The target is the PRD domain-containing protein of Vagococcus acidifermentans.

Target sequence: MISNERRGIVDVHTQKAEILTNSPDREALEKTMSFIDGLLSEKDIKPTPVQYVVMMNHVNEMIKRSITQDRLPEFDLEMFADVSEESLGMAMQVVECIGKLSEEEGYLLSIHFETAKNN

Starting nanobody, numbered sequentially along the chain: QVQLQESGGGLVQAGGSLRLSCATSTHSIRYMTVAWFRQAPGKEREFVAVLLVYEGITDYANSVKNRFTISRDNAKNTVYLQMNSLKPEDTAVYYCAAQLRFDLIRSPSDYKNWGQGTQVTVSS

The predicted pose of the binder on its target:
């Protein structure tokens, strides 16, 4: 059975609470999301509620990988050719904030910023 | 460019079930948004279901809720559409589409990568 495929329409309030409850490091997640909120405000980027929850879940997974040291697979970087330098720069700051992460984490996270930037 | 291939279409009686597959050998779809659309003769392509593959978050057209389920198998780099309780009005060419974007995208114009389609025919 493929896990998580039975999730229905996004209930952002419930999903935020679940992410926090299940985080291996809730304090790190809250600190990182506060840092991200600052970056978003500085650049006047306004994610939708769904986009924010998706990003928060992704950041929680980044924190898990920083603890376990499981690395993302190498990507075909051509897939990220259309991501702005601004979005990648924001993502790399978050990678540094969390620490102990590979460069691939910045590229993947940058899609969250790029998506929200184009609202 | 991601090369998507649909399979699993065919002829089925009303009330029956089919499972469609959307796969690629060129790229990992694990980090993509993947959707199913369908187009009946003489009609516009319409949204069916969408999955943010990594997050597991889904959304469905009202006409297919509780009958269709979108899912994934990361080991096979494949997204599925399980179609139950099929009706003649579900008859269409079904297309999968993918985009490197983290949003529940329901518009065909927001997808860059498309398969060639698979026919589903539901007889009464």
């Amino acid at each position: 059975m493929i896990s998580n495929e039975r999730r229905g329409i996004v209930d952002v309030h419930t999903q935020k609470a679940e992410i926090l409850t299940n985080s291996p490091d809730r304090e790190a997640l809250e600190k990182t999301m506060s840092f991200i909120d600052g970056l978003l405000s500085e650049k006047d980027i306004k994610p939708t509620p769904v986009q924010y929850v998706v990003m928060m879940n992704h950041v929680n997974e980044m924190i898990k990988r920083s603890i376990t040291q499981d690395r993302l697979p190498e990507f075909d970087l051509e897939m990220f050719a259309d991501v702005s330098e601004e979005s990648l720069g924001m993502a790399m700051q978050v990678v540094e904030c969390i620490g102990k992460l590979s460069e691939e984490e910045g590229y993947l996270l940058s899609i969250h910023f790029e998506t929200a930037k184009n609202n | 460019q991601v090369q998507l291939q649909e399979s699993g279409g065919g002829l089925v009686q009303a009330g029956g079930s089919l499972r469609l597959s959307c796969a690629t050998s060129t790229h990992s779809i694990r980090y993509m948004t993947v959707a199913w659309f369908r187009q009946a003769p003489g009609k516009e392509r319409e949204f069916v279901a969408v999955l943010l593959v990594y997050e597991g978050i889904t959304d469905y057209a009202n006409s297919v809720k509780n009958r269709f389920t979108i899912s994934r198998d990361n080991a096979k780099n494949t997204v599925y559409l399980q179609m139950n309780s099929l009706k003649p009005e579900d008859t269409a060419v079904y297309y999968c589409a993918a985009q490197l974007r983290f949003d529940l995208i329901r518009s065909p114009s927001d997808y860059k990568n498309w398969g060639q389609g698979t026919q589903v025919t539901v007889s009464s």

All structures and binding effects here are computed estimates, and none has been tested experimentally.

## Step 1: E55L/L100H

The nanobody's Glu55, in CDR2, rests against target Val54, while Leu100, in CDR3, sits among target Met79, Phe80 and Ile111. The double mutant is a far poorer predicted binder, so the starting design remains our reference. It has no reliable pose to inspect. A polar histidine plausibly suits that greasy patch badly, but either mutation could be responsible.

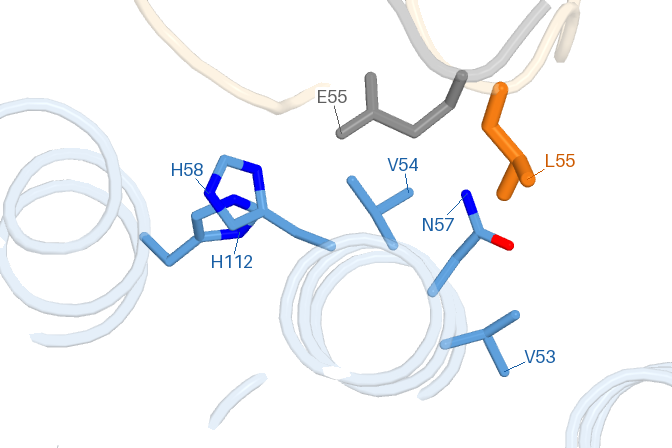
E55L beside target Val54, Asn57 and His58, with the old side chain gray, the new one orange and target residues blue. These views use one predicted model apiece and draw its polar contacts as dashes; the text follows the consensus of the predictions, so the two can differ.

## Step 2: T58L/D59P

Neither Thr58 nor Asp59, both in CDR2, keeps a steady contact with the target. The predicted effect is strongly negative, and the complex cannot be modeled with confidence. Lost side-chain contacts do not explain this. Proline restricts the backbone and removes an amide hydrogen, so it may distort the strand supporting the loop.

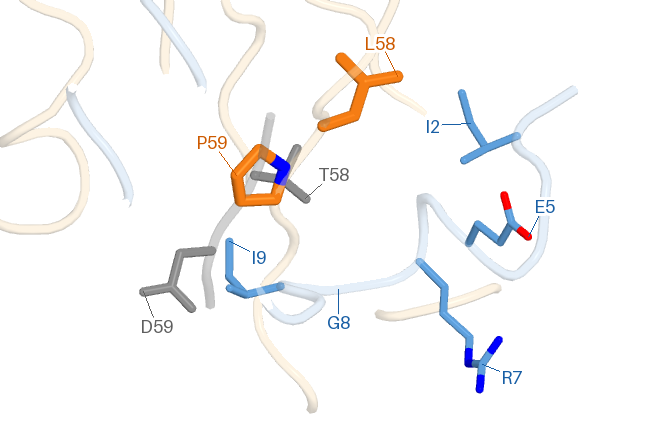
T58L/D59P with target Arg7, Gly8 and Ile9.

## Step 3: L100I/D103N

In CDR3, Leu100 occupies the target's Met79, Phe80 and Ile111 patch, and Asp103 lies against target Gln51 and hydrogen-bonds to it. These mutations give a much poorer predicted binder, with no trustworthy pose. Both are conservative, one moving a branch point and the other removing a charge, which suggests that at least one site has exacting requirements.

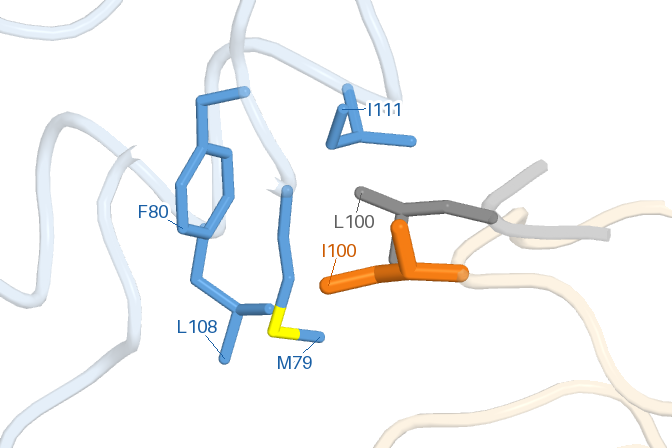
L100I among target Met79, Phe80, Leu108 and Ile111.

## Step 4: R101S

Arg101 of CDR3 leans on target Thr115. With serine there, the predicted effect is neutral, and the reference stands. Ser101 only grazes target Ile111 and Thr115, and the hydrogen bond from binder Tyr54 to target Arg65 disappears. Apparently neither that bond nor the long arginine contributes much.

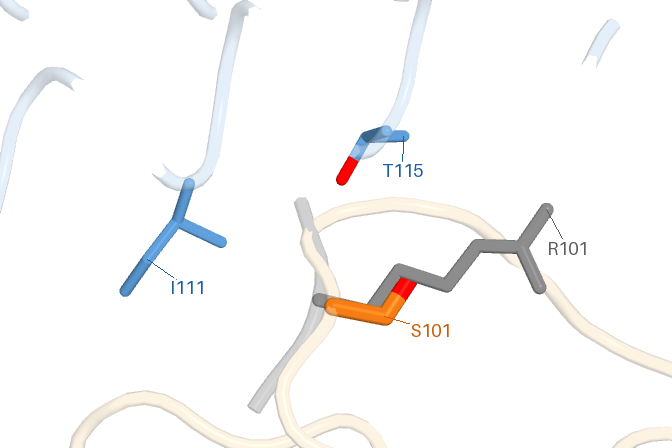
R101S next to target Ile111 and Thr115.

## Step 5: F102I/L104Y

The binder's Phe102 nestles against target Leu108, Ile111 and His112, and its CDR3 neighbor Leu104 meets target Val50. This variant is a poorer predicted binder.

Ile102 keeps Ile111 and His112, trades Leu108 for target Val54 and makes a backbone hydrogen bond to target Thr115. Tyr104 reaches target Val10 as well as Val50. The new contacts may fail to compensate for the lost ring at 102, although the tyrosine could carry its own cost.

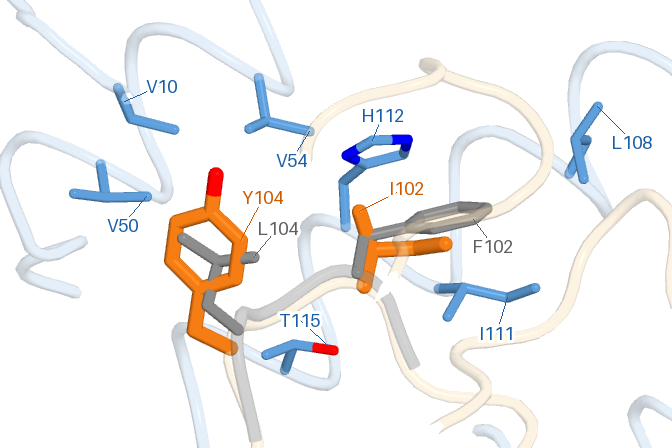
F102I/L104Y with target Val10, Val50, Val54, Leu108, Ile111, His112 and Thr115.

## Step 6: Y54Q/T58I

In CDR2, Tyr54 lies along target Glu61 and hydrogen-bonds to target Arg65, while Thr58 has no regular partner. Predicted binding is essentially unchanged, and neither mutation is kept. The nanobody shifts, leaving Gln54 without a stable contact and Ile58 just brushing target Arg7. The tyrosine seems dispensable, at least in this pairing.

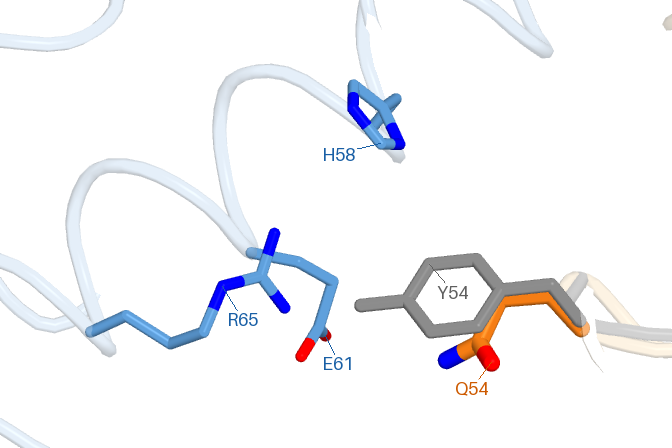
Y54Q near target His58, Glu61 and Arg65.

## Step 7: Y54A/E55R

This step replaces binder Tyr54, which touches target Glu61 and Arg65, together with Glu55, which touches target Val54. The result is a far poorer predicted binder whose placement is uncertain. Since losing the tyrosine is tolerated in step 6, suspicion falls on the longer, oppositely charged residue at 55, though alanine may also be too small at 54.

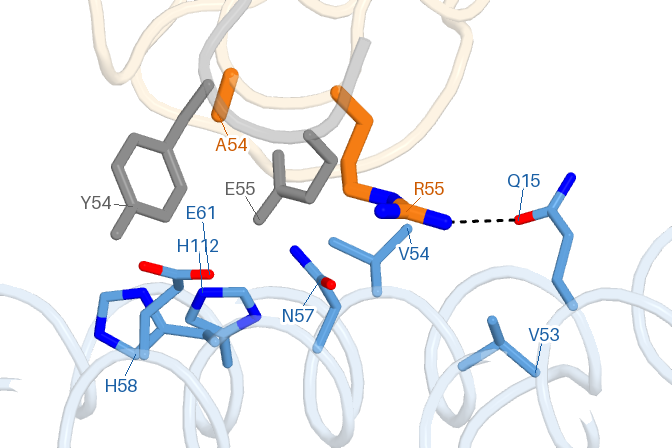
Y54A/E55R with target Val54, Asn57, His58 and Glu61.

## Step 8: Y54H/D103T

Here the mutations affect both CDR2, where Tyr54 meets target Glu61 and Arg65, and CDR3, where Asp103 hydrogen-bonds to target Gln51. The predicted effect is negative, and no dependable pose emerges. Both variants lacking Asp103 lose ground, hinting that its carboxylate matters, but each carries a second mutation.

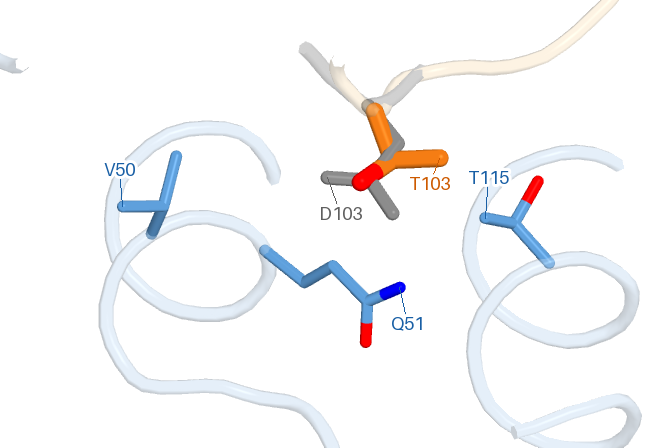
D103T beside target Val50, Gln51 and Thr115.

## Step 9: T58A/F102H

Binder Thr58 makes no lasting contact, whereas Phe102 presses on target Leu108, Ile111 and His112. Changing both yields a poorer predicted binder.

Ala58 merely skims target Arg7, Gly8 and Ile9. His102 contacts target Val54 and His112 and forms a backbone hydrogen bond to Thr115, but lets go of Leu108 and Ile111. Together with step 5, this suggests that position 102 prefers a larger aromatic ring.

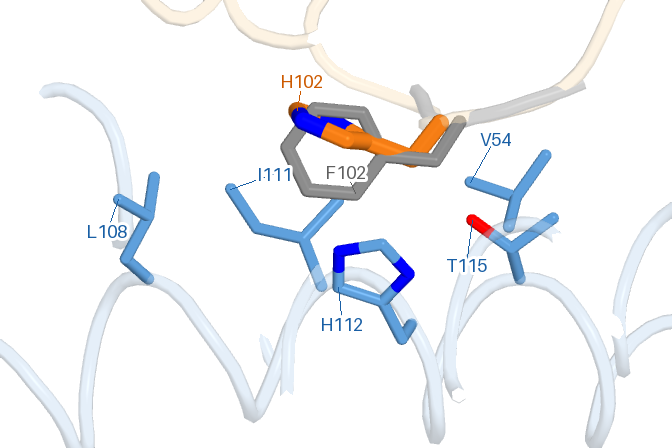
F102H among target Val54, Leu108, Ile111, His112 and Thr115.

## Step 10: T58I

Binder Thr58, with no consistent partner on the target, now changes alone. The variant is neither a better nor a poorer predicted binder, so threonine stays. Isoleucine finds no steady contact either, as one might expect when one β-branched residue replaces another outside the core of the interface.

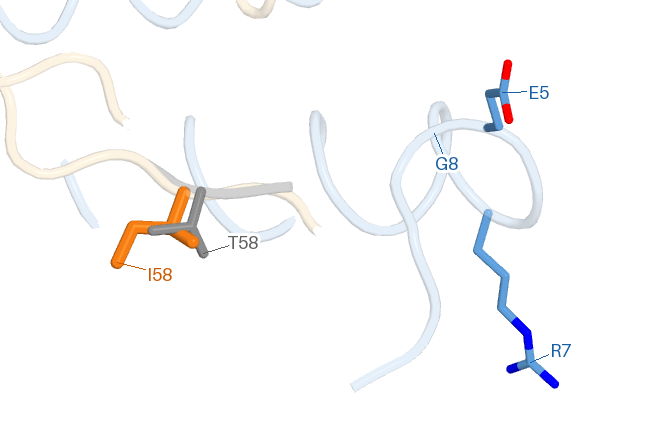
T58I with target Glu5, Arg7 and Gly8.

## Step 11: R101Y

Tyrosine replaces the CDR3 arginine that rests on target Thr115. Predicted binding stays about level, and the reference is retained. Tyr101 rests on the same threonine. With arginine, serine and tyrosine all faring alike, this position appears fairly indifferent to size and charge.

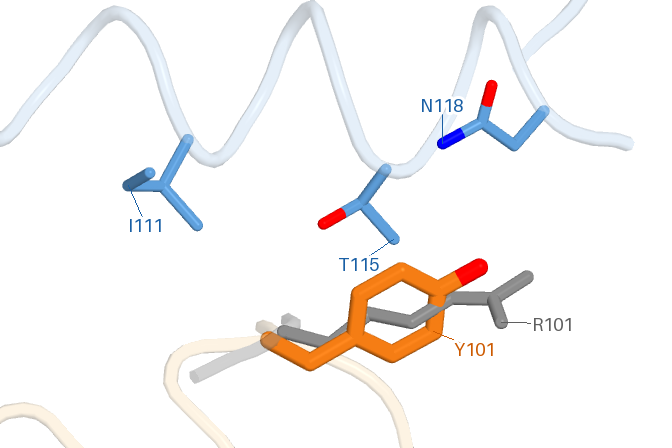
R101Y near target Ile111, Thr115 and Asn118.

## Step 12: L52Y

Leu52 of CDR2 makes a hydrophobic contact with target Val54. The predicted effect of this single mutation is sharply negative. There is no convincing pose to show why, but a bulkier, rigid ring with a polar tip may not fit between the loop and the target helix.

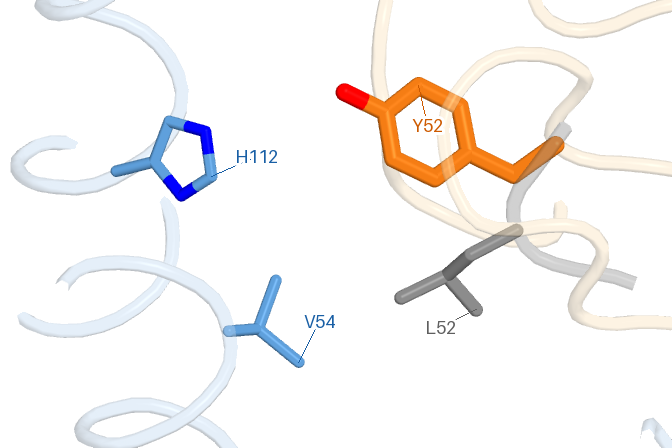
L52Y beside target Val54 and His112.

## Step 13: E55D

Binder Glu55, lying against target Val54, is shortened by one methylene. This gives a better predicted binder, which becomes the new reference. Asp55 preserves the Val54 contact and adds a hydrogen bond to target Asn57. The charge is the same, so the gain probably comes from geometry, with a shorter, less flexible side chain holding the carboxylate where the asparagine can reach it.

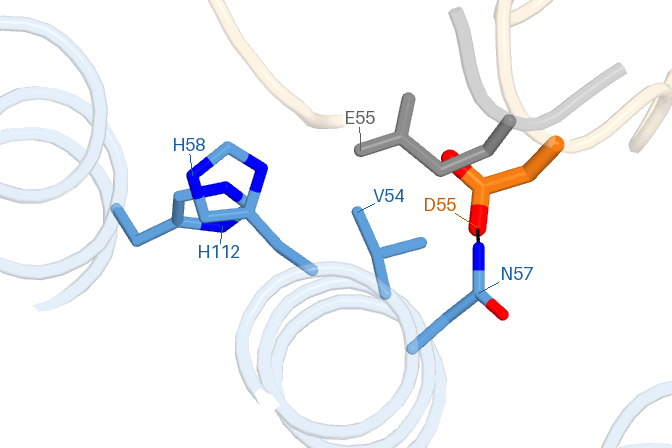
E55D with target Val54, Asn57, His58 and His112.

## Step 14: F102R/L104Y

In the reference carrying Asp55, binder Phe102 touches target Val54, Leu108, Ile111 and His112, and Leu104 touches target Val50. The pair has a large negative predicted effect and is dropped. The binding mode is unresolved, but putting a charged arginine into largely hydrophobic surroundings is likely to be costly. L104Y, shared with step 5, may also contribute.

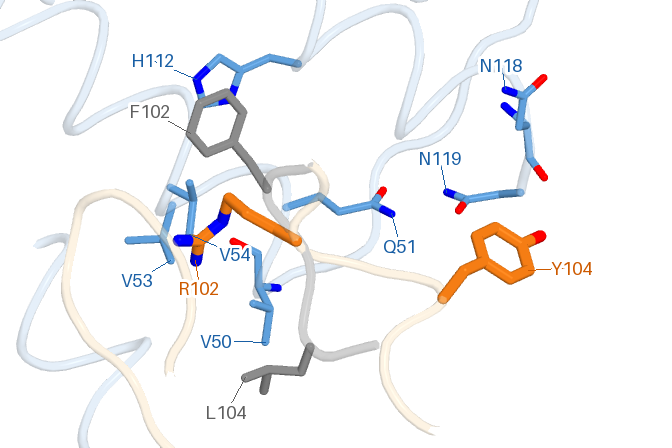
F102R/L104Y laid onto the reference pose, with target Val50, Gln51, Val54 and His112.

## Step 15: Y54R/F102Y

In the current reference, binder Tyr54 contacts only target Glu61, and Phe102 sits against target Val54, Leu108, Ile111 and His112. The double mutant is a far better predicted binder and takes over as the reference.

The pose shifts. Arg54 hydrogen-bonds to the backbone of target Val54 and to target His58, and lies along His58 and Glu61. Tyr102 keeps target Val54 and His112 while releasing Leu108 and Ile111. In CDR1, Arg30 gains a salt bridge to target Glu61, and Tyr31 picks up target His58 and Leu72. Binder Leu52 loses its contact with target Val54.

Arginine's reach and multiple hydrogen-bond donors plausibly suit this polar stretch of helix, while tyrosine preserves a large ring at 102. Neither mutation is tested alone, so the credit belongs to the pair.

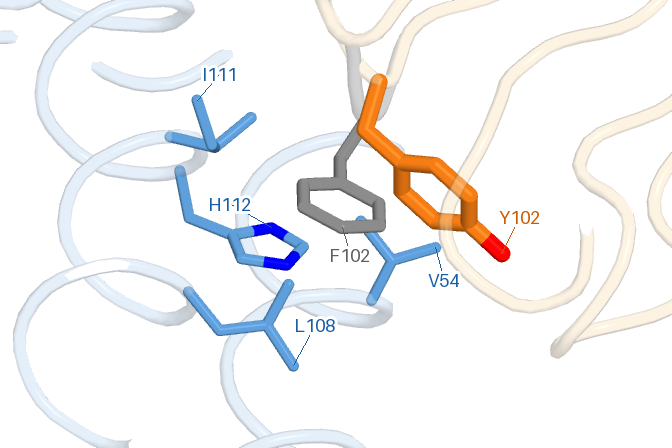
F102Y with target Val54, Leu108, Ile111 and His112.

## The final design and what the target favors

The best design overall carries Y54R/E55D/F102Y. It is a far better predicted binder than the starting nanobody, and its interface is modeled with confidence.

Final sequence: QVQLQESGGGLVQAGGSLRLSCATSTHSIRYMTVAWFRQAPGKEREFVAVLLVRDGITDYANSVKNRFTISRDNAKNTVYLQMNSLKPEDTAVYYCAAQLRYDLIRSPSDYKNWGQGTQVTVSS

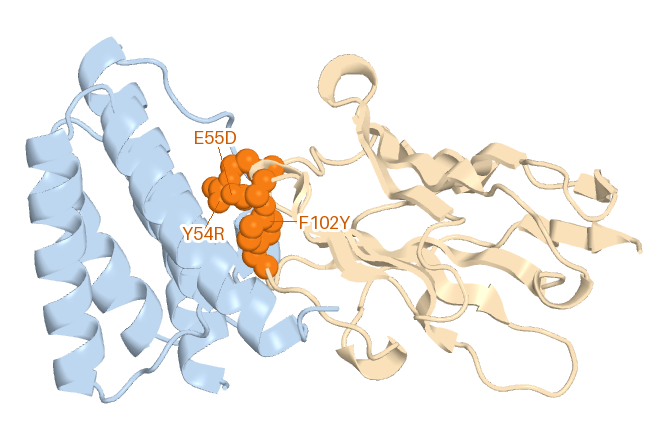
The whole final complex, with the target pale blue, the binder pale orange and the side chains of Y54R/E55D/F102Y as orange spheres.

The predictions favor a binder that covers the target's hydrophobic surface with aliphatic and aromatic side chains. Binder Leu100 sits on target Met79, Phe80 and Ile111, with binder His27 also on Met79, and Tyr31 spans target His58, Leu72, Phe75 and Leu108. Position 102 appears to want phenylalanine or tyrosine against target Val54 and His112.

Around this surface, the models favor well-placed polar groups. The clearest case is a short acid at binder position 55, facing target Asn57. Arginine at 54, in combination with Tyr102, engages target His58 and Glu61, and Asp103 bonds to target Gln51. Binder Arg30 and Lys112 form salt bridges to target Glu61 and Asp82, respectively, though no mutation probes them.

Binder position 101 is permissive, and 58 accepts isoleucine without benefit. The predictions argue directly against tyrosine at 52. With less certainty, because these mutations come in pairs, they also discourage leucine or arginine at 55, proline at 59, smaller or charged residues at 102, tyrosine at 104, and replacing Leu100 or Asp103.